# Shaping a helical minibinder against a TerB family protein

The starting design is a 68-residue minibinder with three helices. Its second and third helices lie against the target, a TerB family tellurite resistance protein from Flavobacteriia, whose sequence here may be a single domain. All structures and binding effects described here are computed, and none has been measured.

Target: MKDYKTNWTKDEFKAYLLIYCANADFDESKEEKTFIKSHTTIENFDDIQREFDEDSDFTSIQKIQWSLNNHGYTESETEVLLQDIKDLFVSDHHYTLLERNIYTVLKRLFKS

Starting binder: DEYEERLRRAERLARESNDPDARALFADIVVLFRRVERARGSPGADEARKRYRRAVSLFDVVIDHLRR

Binder helix 2 runs along the target helix carrying L97, N101 and T104, and the binder's D19 and D21 form salt bridges with target R108. Helix 3 spans a longer stretch. At one end, its K50, R51 and R54 meet the target loop from A24 to F26. In the middle, its L58 rests on target N101, I102 and V105, and at the far end its H65 reaches target S112.

Each candidate makes several substitutions in the binder and is compared with the running best, which at first is the starting design.

## The two contact helices

The first candidate combines K50→F, R51→A and L58→Q, and computed binding falls sharply. F50 touches target F26 as the lysine did, but alanine gives up R51's salt bridge and hydrogen bond to target D25. Q58 finds a hydrogen bond to target Y20 while leaving N101 and I102. A polar amide is probably a poor exchange for leucine on this greasy patch, though the shortened residue 51 may share the blame.

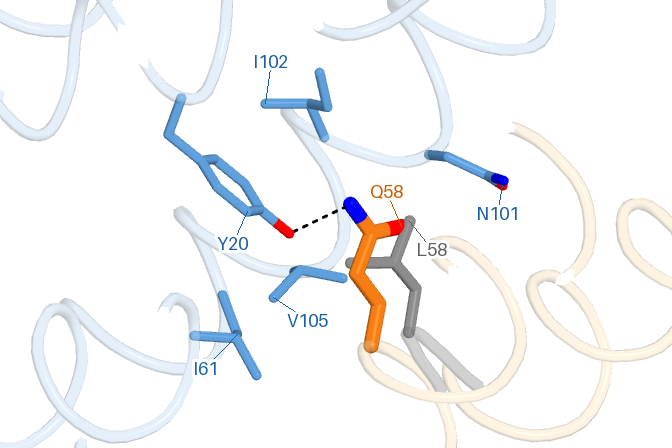
L58→Q near target Y20, N101, I102 and V105, with the old side chain in gray, the new one in orange and target residues in blue. Dashes in these pictures mark polar contacts in a single prediction; the text goes by what most predictions agree on, which may be fewer bonds.

With D21→E, L25→M and L32→M, the binder is much less likely to bind, by the model. E21 keeps the salt bridge to target R108, M25 adds target T104, and M32 adds target L98. Binder V61 slips off target V105, but the contacts offer little to explain so large a drop.

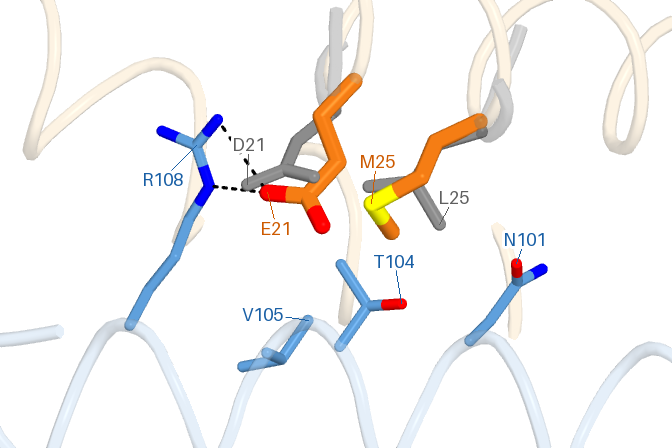
D21→E and L25→M beside target N101, T104, V105 and R108.

The pair D28→N and E47→L is predicted to be beneficial, and this candidate becomes the running best. Residue 28 trades its salt bridge with target R100 for a hydrogen bond to target N101. L47 settles against target F26, where the glutamate had no lasting contact, and binder L25 and L32 spread onto more of the target helix. Both changes make chemical sense: an amide pairs with an amide, and a leucine covers an aromatic ring. Their shares of the gain cannot be separated.

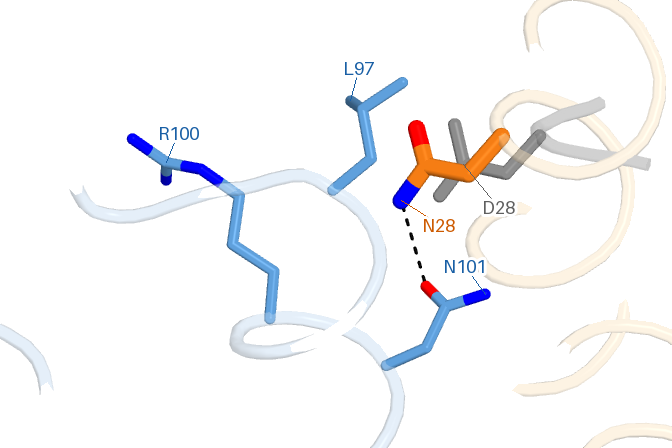
D28→N with target L97, R100 and N101.

Next come N18→G, R35→E and R38→A, and computed binding goes down. Of the old residues only R35 reaches the target, grazing L97, and none of the new ones does. Binder R51 swaps its hydrogen bond to target D25 for a salt bridge. These small shifts leave the loss unexplained, though the binder's overall charge or helix stability might be involved.

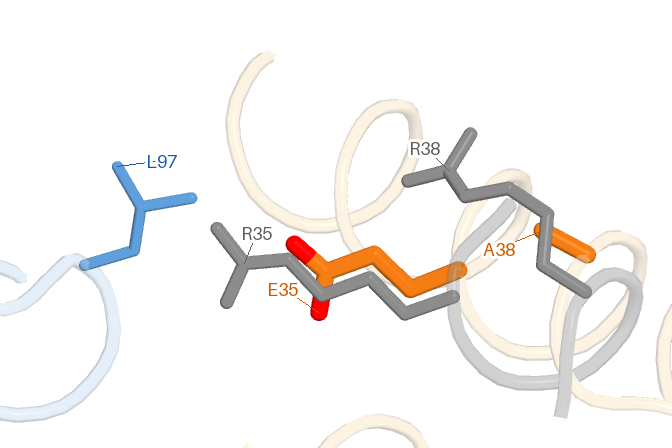
R35→E and R38→A, shown with target L97.

## Around target V105 and L98

Making L25→E and L58→K together is predicted to be strongly deleterious. The model cannot place this binder on the target with any certainty, so there are no new contacts to read. Both leucines had lain against target N101 and V105. Charges in such sheltered positions would have to shed water, which is a plausible cause.

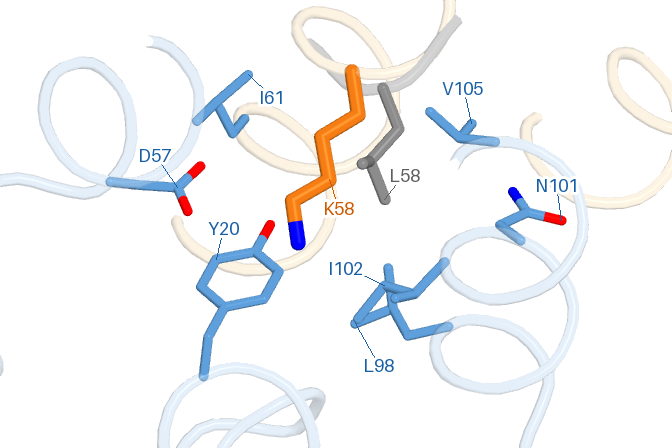
L58→K laid onto the earlier design's pose, among target Y20, L98, N101, I102 and V105.

D19→E, A24→Y and L32→Y leave computed binding about where it was. E19 preserves the salt bridge to target R108, and Y24 only skims the target helix. Y32 keeps leucine's contacts with target L97 and L98 and adds a hydrogen bond to the L98 backbone, while binder L25 loses some of its reach. There seems to be room for rings here, but the running best is unchanged.

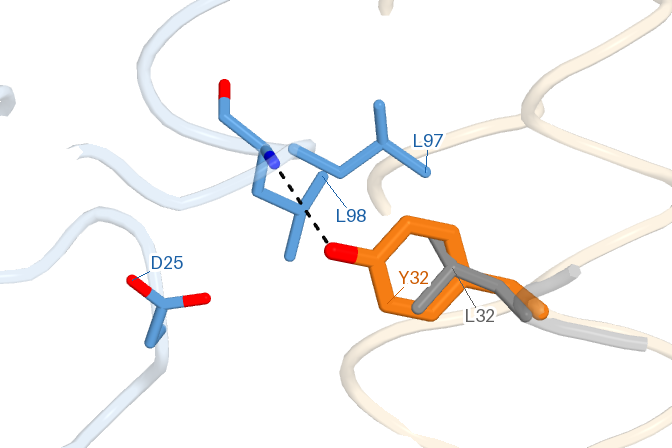
L32→Y next to target D25, L97 and L98.

## The target loop around F26

The candidate with R51→F and R54→Y is far less likely to bind, by the model, and yields no reliable docked arrangement. In the running best, R51 hydrogen-bonds to the backbone of target D25. R54 does the same with target N23 and A24, and also forms a salt bridge with target D57. Aromatic rings offer neither the charge nor the spread of hydrogen-bond donors that arginine brings.

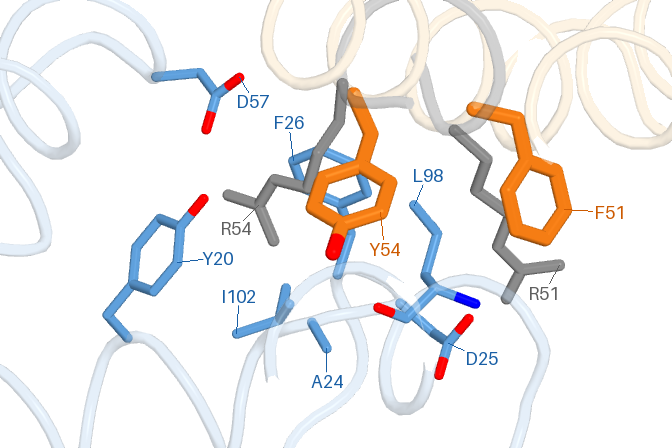
R51→F and R54→Y laid onto the earlier design's pose, near target Y20, A24, D25, F26, D57 and L98.

The combination N28→D, R51→Q and H65→D is predicted to be neutral and is not kept. Residues 28 and 51 lose their hydrogen bonds but stay in contact, with Q51 still against target F26 and L98. D65 exchanges histidine's hydrogen bond to target S112 for a salt bridge with target R108. Unless gains and losses cancel, none of these hydrogen bonds is essential.

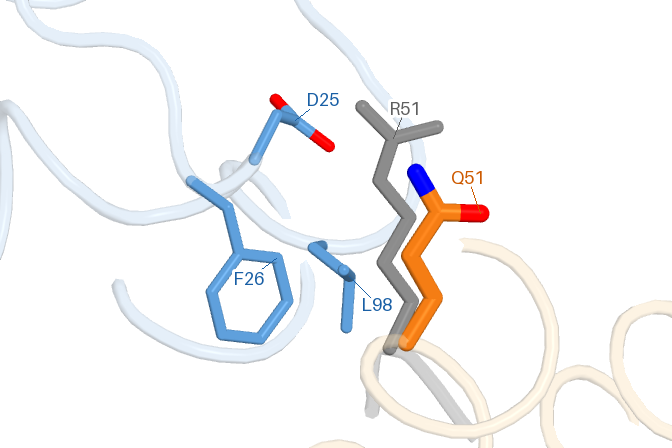
R51→Q beside target D25, F26 and L98.

Computed binding drops steeply with A24→V, R54→Y and L58→F. V24 stays clear of the target, but both rings make plenty of contact. Y54 hydrogen-bonds to target Y20 and N23, and the new phenylalanine reaches target Y20 and I61. However, the salt bridge to target D57 is gone, and binder R51 lets go of target D25 and F26. The added bulk may be disturbing a better fit.

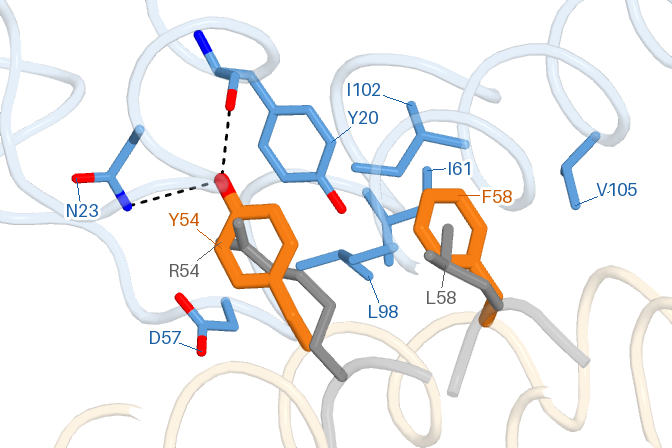
R54→Y and L58→F among target Y20, N23, D57, I61, I102 and V105.

## The middle of the interface

R35→V with L58→Y is also predicted to be highly deleterious. V35 is out of contact. Y58 retains leucine's partners and adds target L98, but binder R54 loses L98, and binder L25 comes away from target T104 and V105. The tyrosine appears to crowd its neighbors, although the change at 35 could contribute.

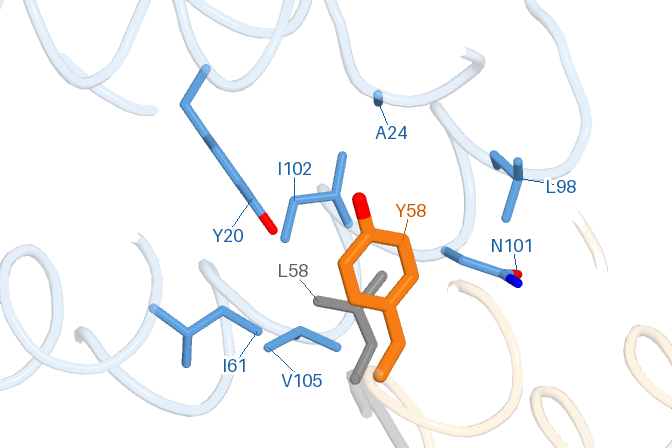
L58→Y with target Y20, L98, N101, I102 and V105.

After D19→N, L25→F and V61→T, the model rates binding as much less likely. N19 cannot make the salt bridge to target R108. F25 touches the same residues as leucine, while T61 holds target V105 but loses Q65 and L109. Binder L32 also lifts off target L97 and L98. The lost charge, the larger ring and the hydroxyl on a hydrophobic patch are all possible causes.

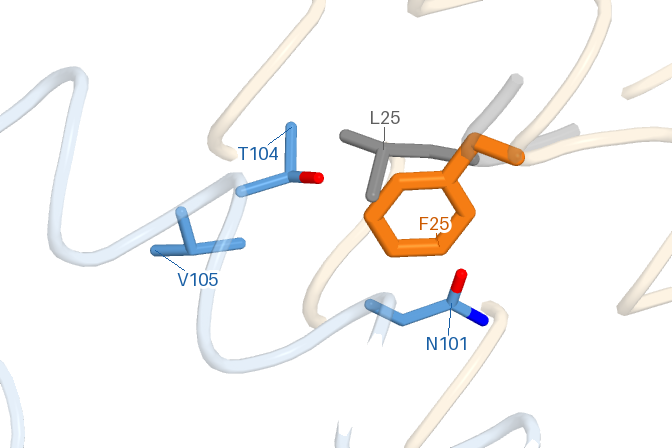
L25→F against target N101, T104 and V105.

## Along binder helix 3

The substitutions R35→H and R54→L bring a large fall in computed binding. H35 makes no lasting contact. L54 still lies against target F26, D57 and L98, but it has no way to hydrogen-bond to the loop backbone or pair with the charge of D57. This suggests that the site needs arginine's polar tip as well as its hydrocarbon stem.

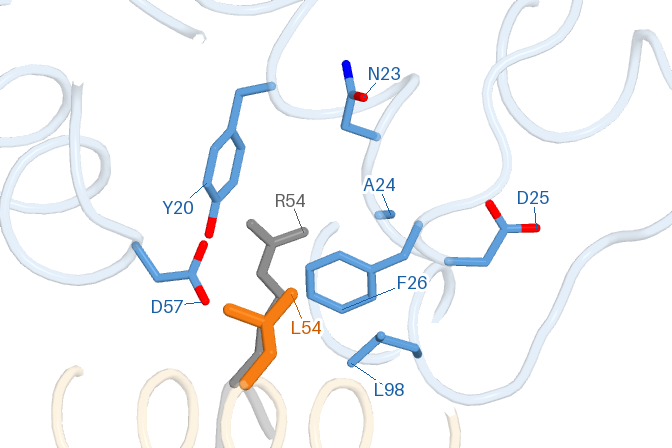
R54→L near target N23, A24, F26, D57 and L98.

Together, E5→R, S57→L and V62→Y are predicted to be beneficial, and all are carried into the new running best. R5 sits on helix 1, away from the target. The serine only brushed target D57 and I61, whereas L57 presses against both and reaches target F58. Y62 keeps valine's contact with target R108 and extends to V105. Binder D19 and D21 lose their salt bridges to R108, so the broader hydrophobic coverage seems to more than compensate.

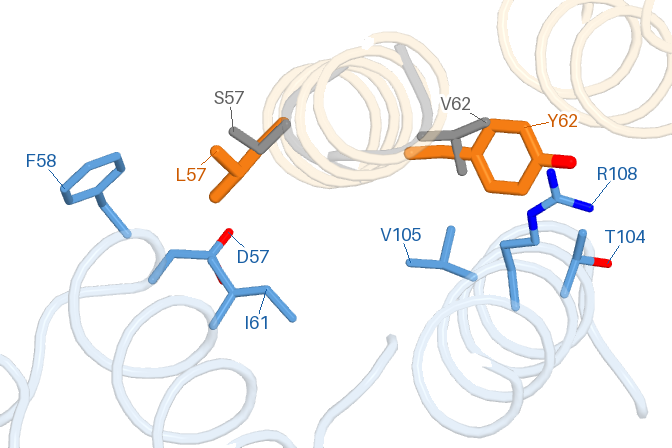
S57→L and V62→Y with target D57, F58, I61, V105 and R108.

With K50→R and R54→L, computed binding goes down. R50 touches target F26 just as lysine did. L54 again stays in contact but forfeits the backbone hydrogen bonds and the salt bridge to target D57, and binder L32 leaves target L97 and L98. A second loss with different accompanying changes strengthens the case for arginine at 54.

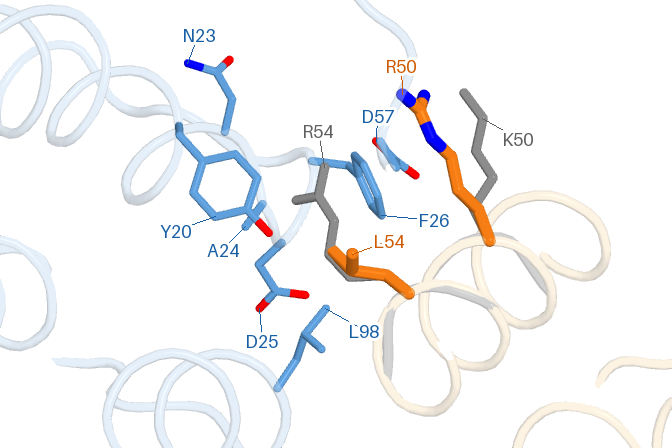
K50→R and R54→L beside target N23, A24, F26 and D57.

The candidate carrying I29→T, K50→A and R51→Q is about as likely to bind as the running best, by the model, and does not replace it. T29 skims target N101 as isoleucine did, and even alanine at 50 reaches target F26. Q51 lacks arginine's salt bridge to target D27, but keeps the hydrogen bond to the D25 backbone and the contacts with F26 and L98. Positive charge looks optional at both 50 and 51.

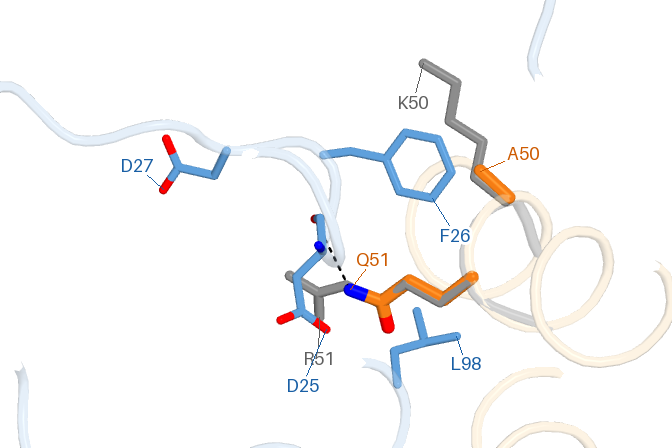
K50→A and R51→Q with target D25, F26, D27 and L98.

## Target N101 and the helix 3 edges

L25→G plus V31→I is predicted to be deleterious. I31 meets target L97 as valine did. Glycine, however, only grazes target N101, losing leucine's contacts with T104 and V105 and the backbone hydrogen bond to N101. It probably leaves a gap, and it also tends to loosen helices.

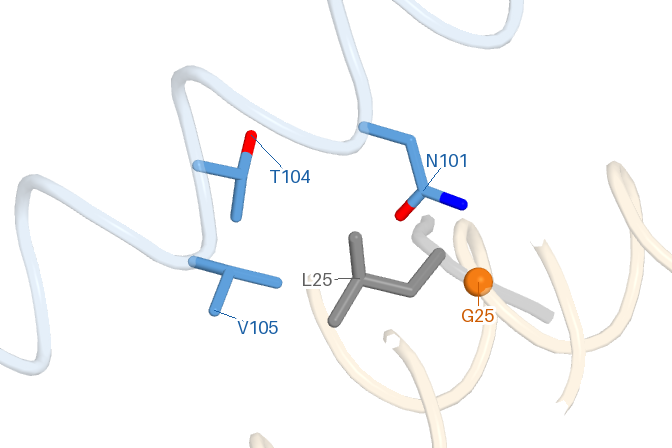
L25→G facing target N101, T104 and V105.

Binding becomes less likely in the model with K50→Y and L66→I. I66 makes firmer contact with target R108 than leucine did. Y50 leaves target F26 and only brushes N23, A24 and D57, while binder R51 loses F26 too. Uncovering that ring is a reasonable explanation for the decline.

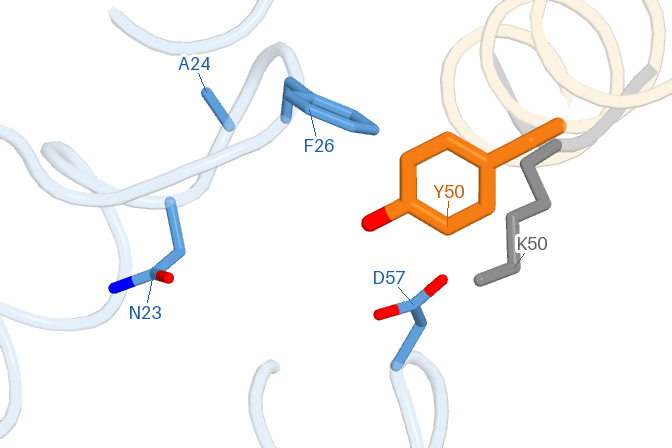
K50→Y near target N23, A24, F26 and D57.

For A55→E and L66→Y, the predicted effect is strongly deleterious. Y66 leans on target R108. E55 hydrogen-bonds to target N101, which the alanine only skirted, but binder L25 loses its own hydrogen bond to N101 and its contact with target T104. The glutamate may be forcing a charge into a tight space and displacing an existing partner.

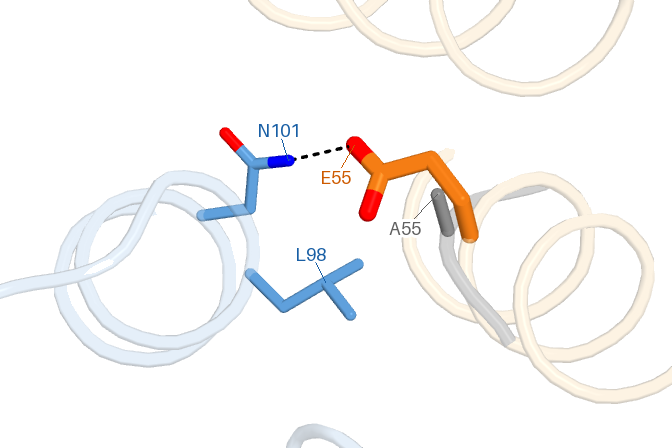
A55→E beside target L98 and N101.

## What this target asks of a binder

The best design overall carries E5→R, D28→N, E47→L, S57→L and V62→Y. It is predicted to bind far better than the start, and the model is confident in its interface.

Final binder: DEYERRLRRAERLARESNDPDARALFANIVVLFRRVERARGSPGADLARKRYRRAVLLFDVYIDHLRR

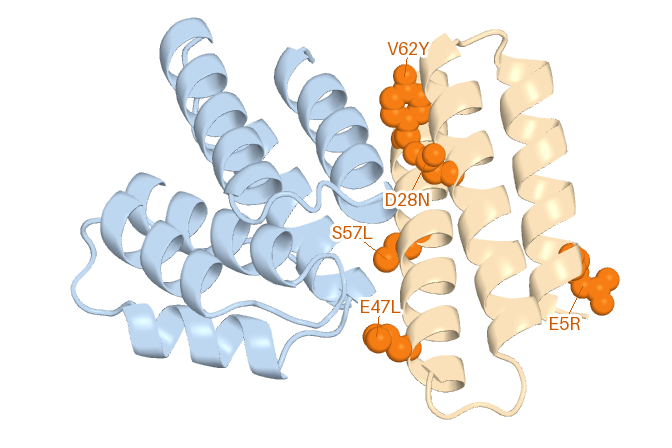
The final complex, with the target in pale blue, the binder in pale orange and side chains that differ from the start as orange spheres.

Since substitutions always came in groups, the lessons for single positions are inferences. The predictions favor a snug hydrophobic center, with binder L25 and L58 around target V105, and V61 beside target I61 and L109. Every candidate that replaced one of these fared worse. At the target loop they favor arginine at 54, which can bond to the backbone of target N23 and A24 while pairing with target D57.

Around that center, the model favors wider nonpolar coverage, with binder L47 on target F26, L57 by target F58 and I61, and Y62 across target V105 and R108. Binder 28 accepts asparagine or aspartate, 32 leucine or tyrosine, and 51 arginine or glutamine. Position 50 tolerates alanine, which still touches target F26.

The changes to avoid, by these predictions, are charges or rings at 25 and 58, glycine at 25, glutamine at 58, leucine or tyrosine at 54, and probably glutamate at 55. An extra contact is of doubtful value when it comes at the cost of a neighbor's fit.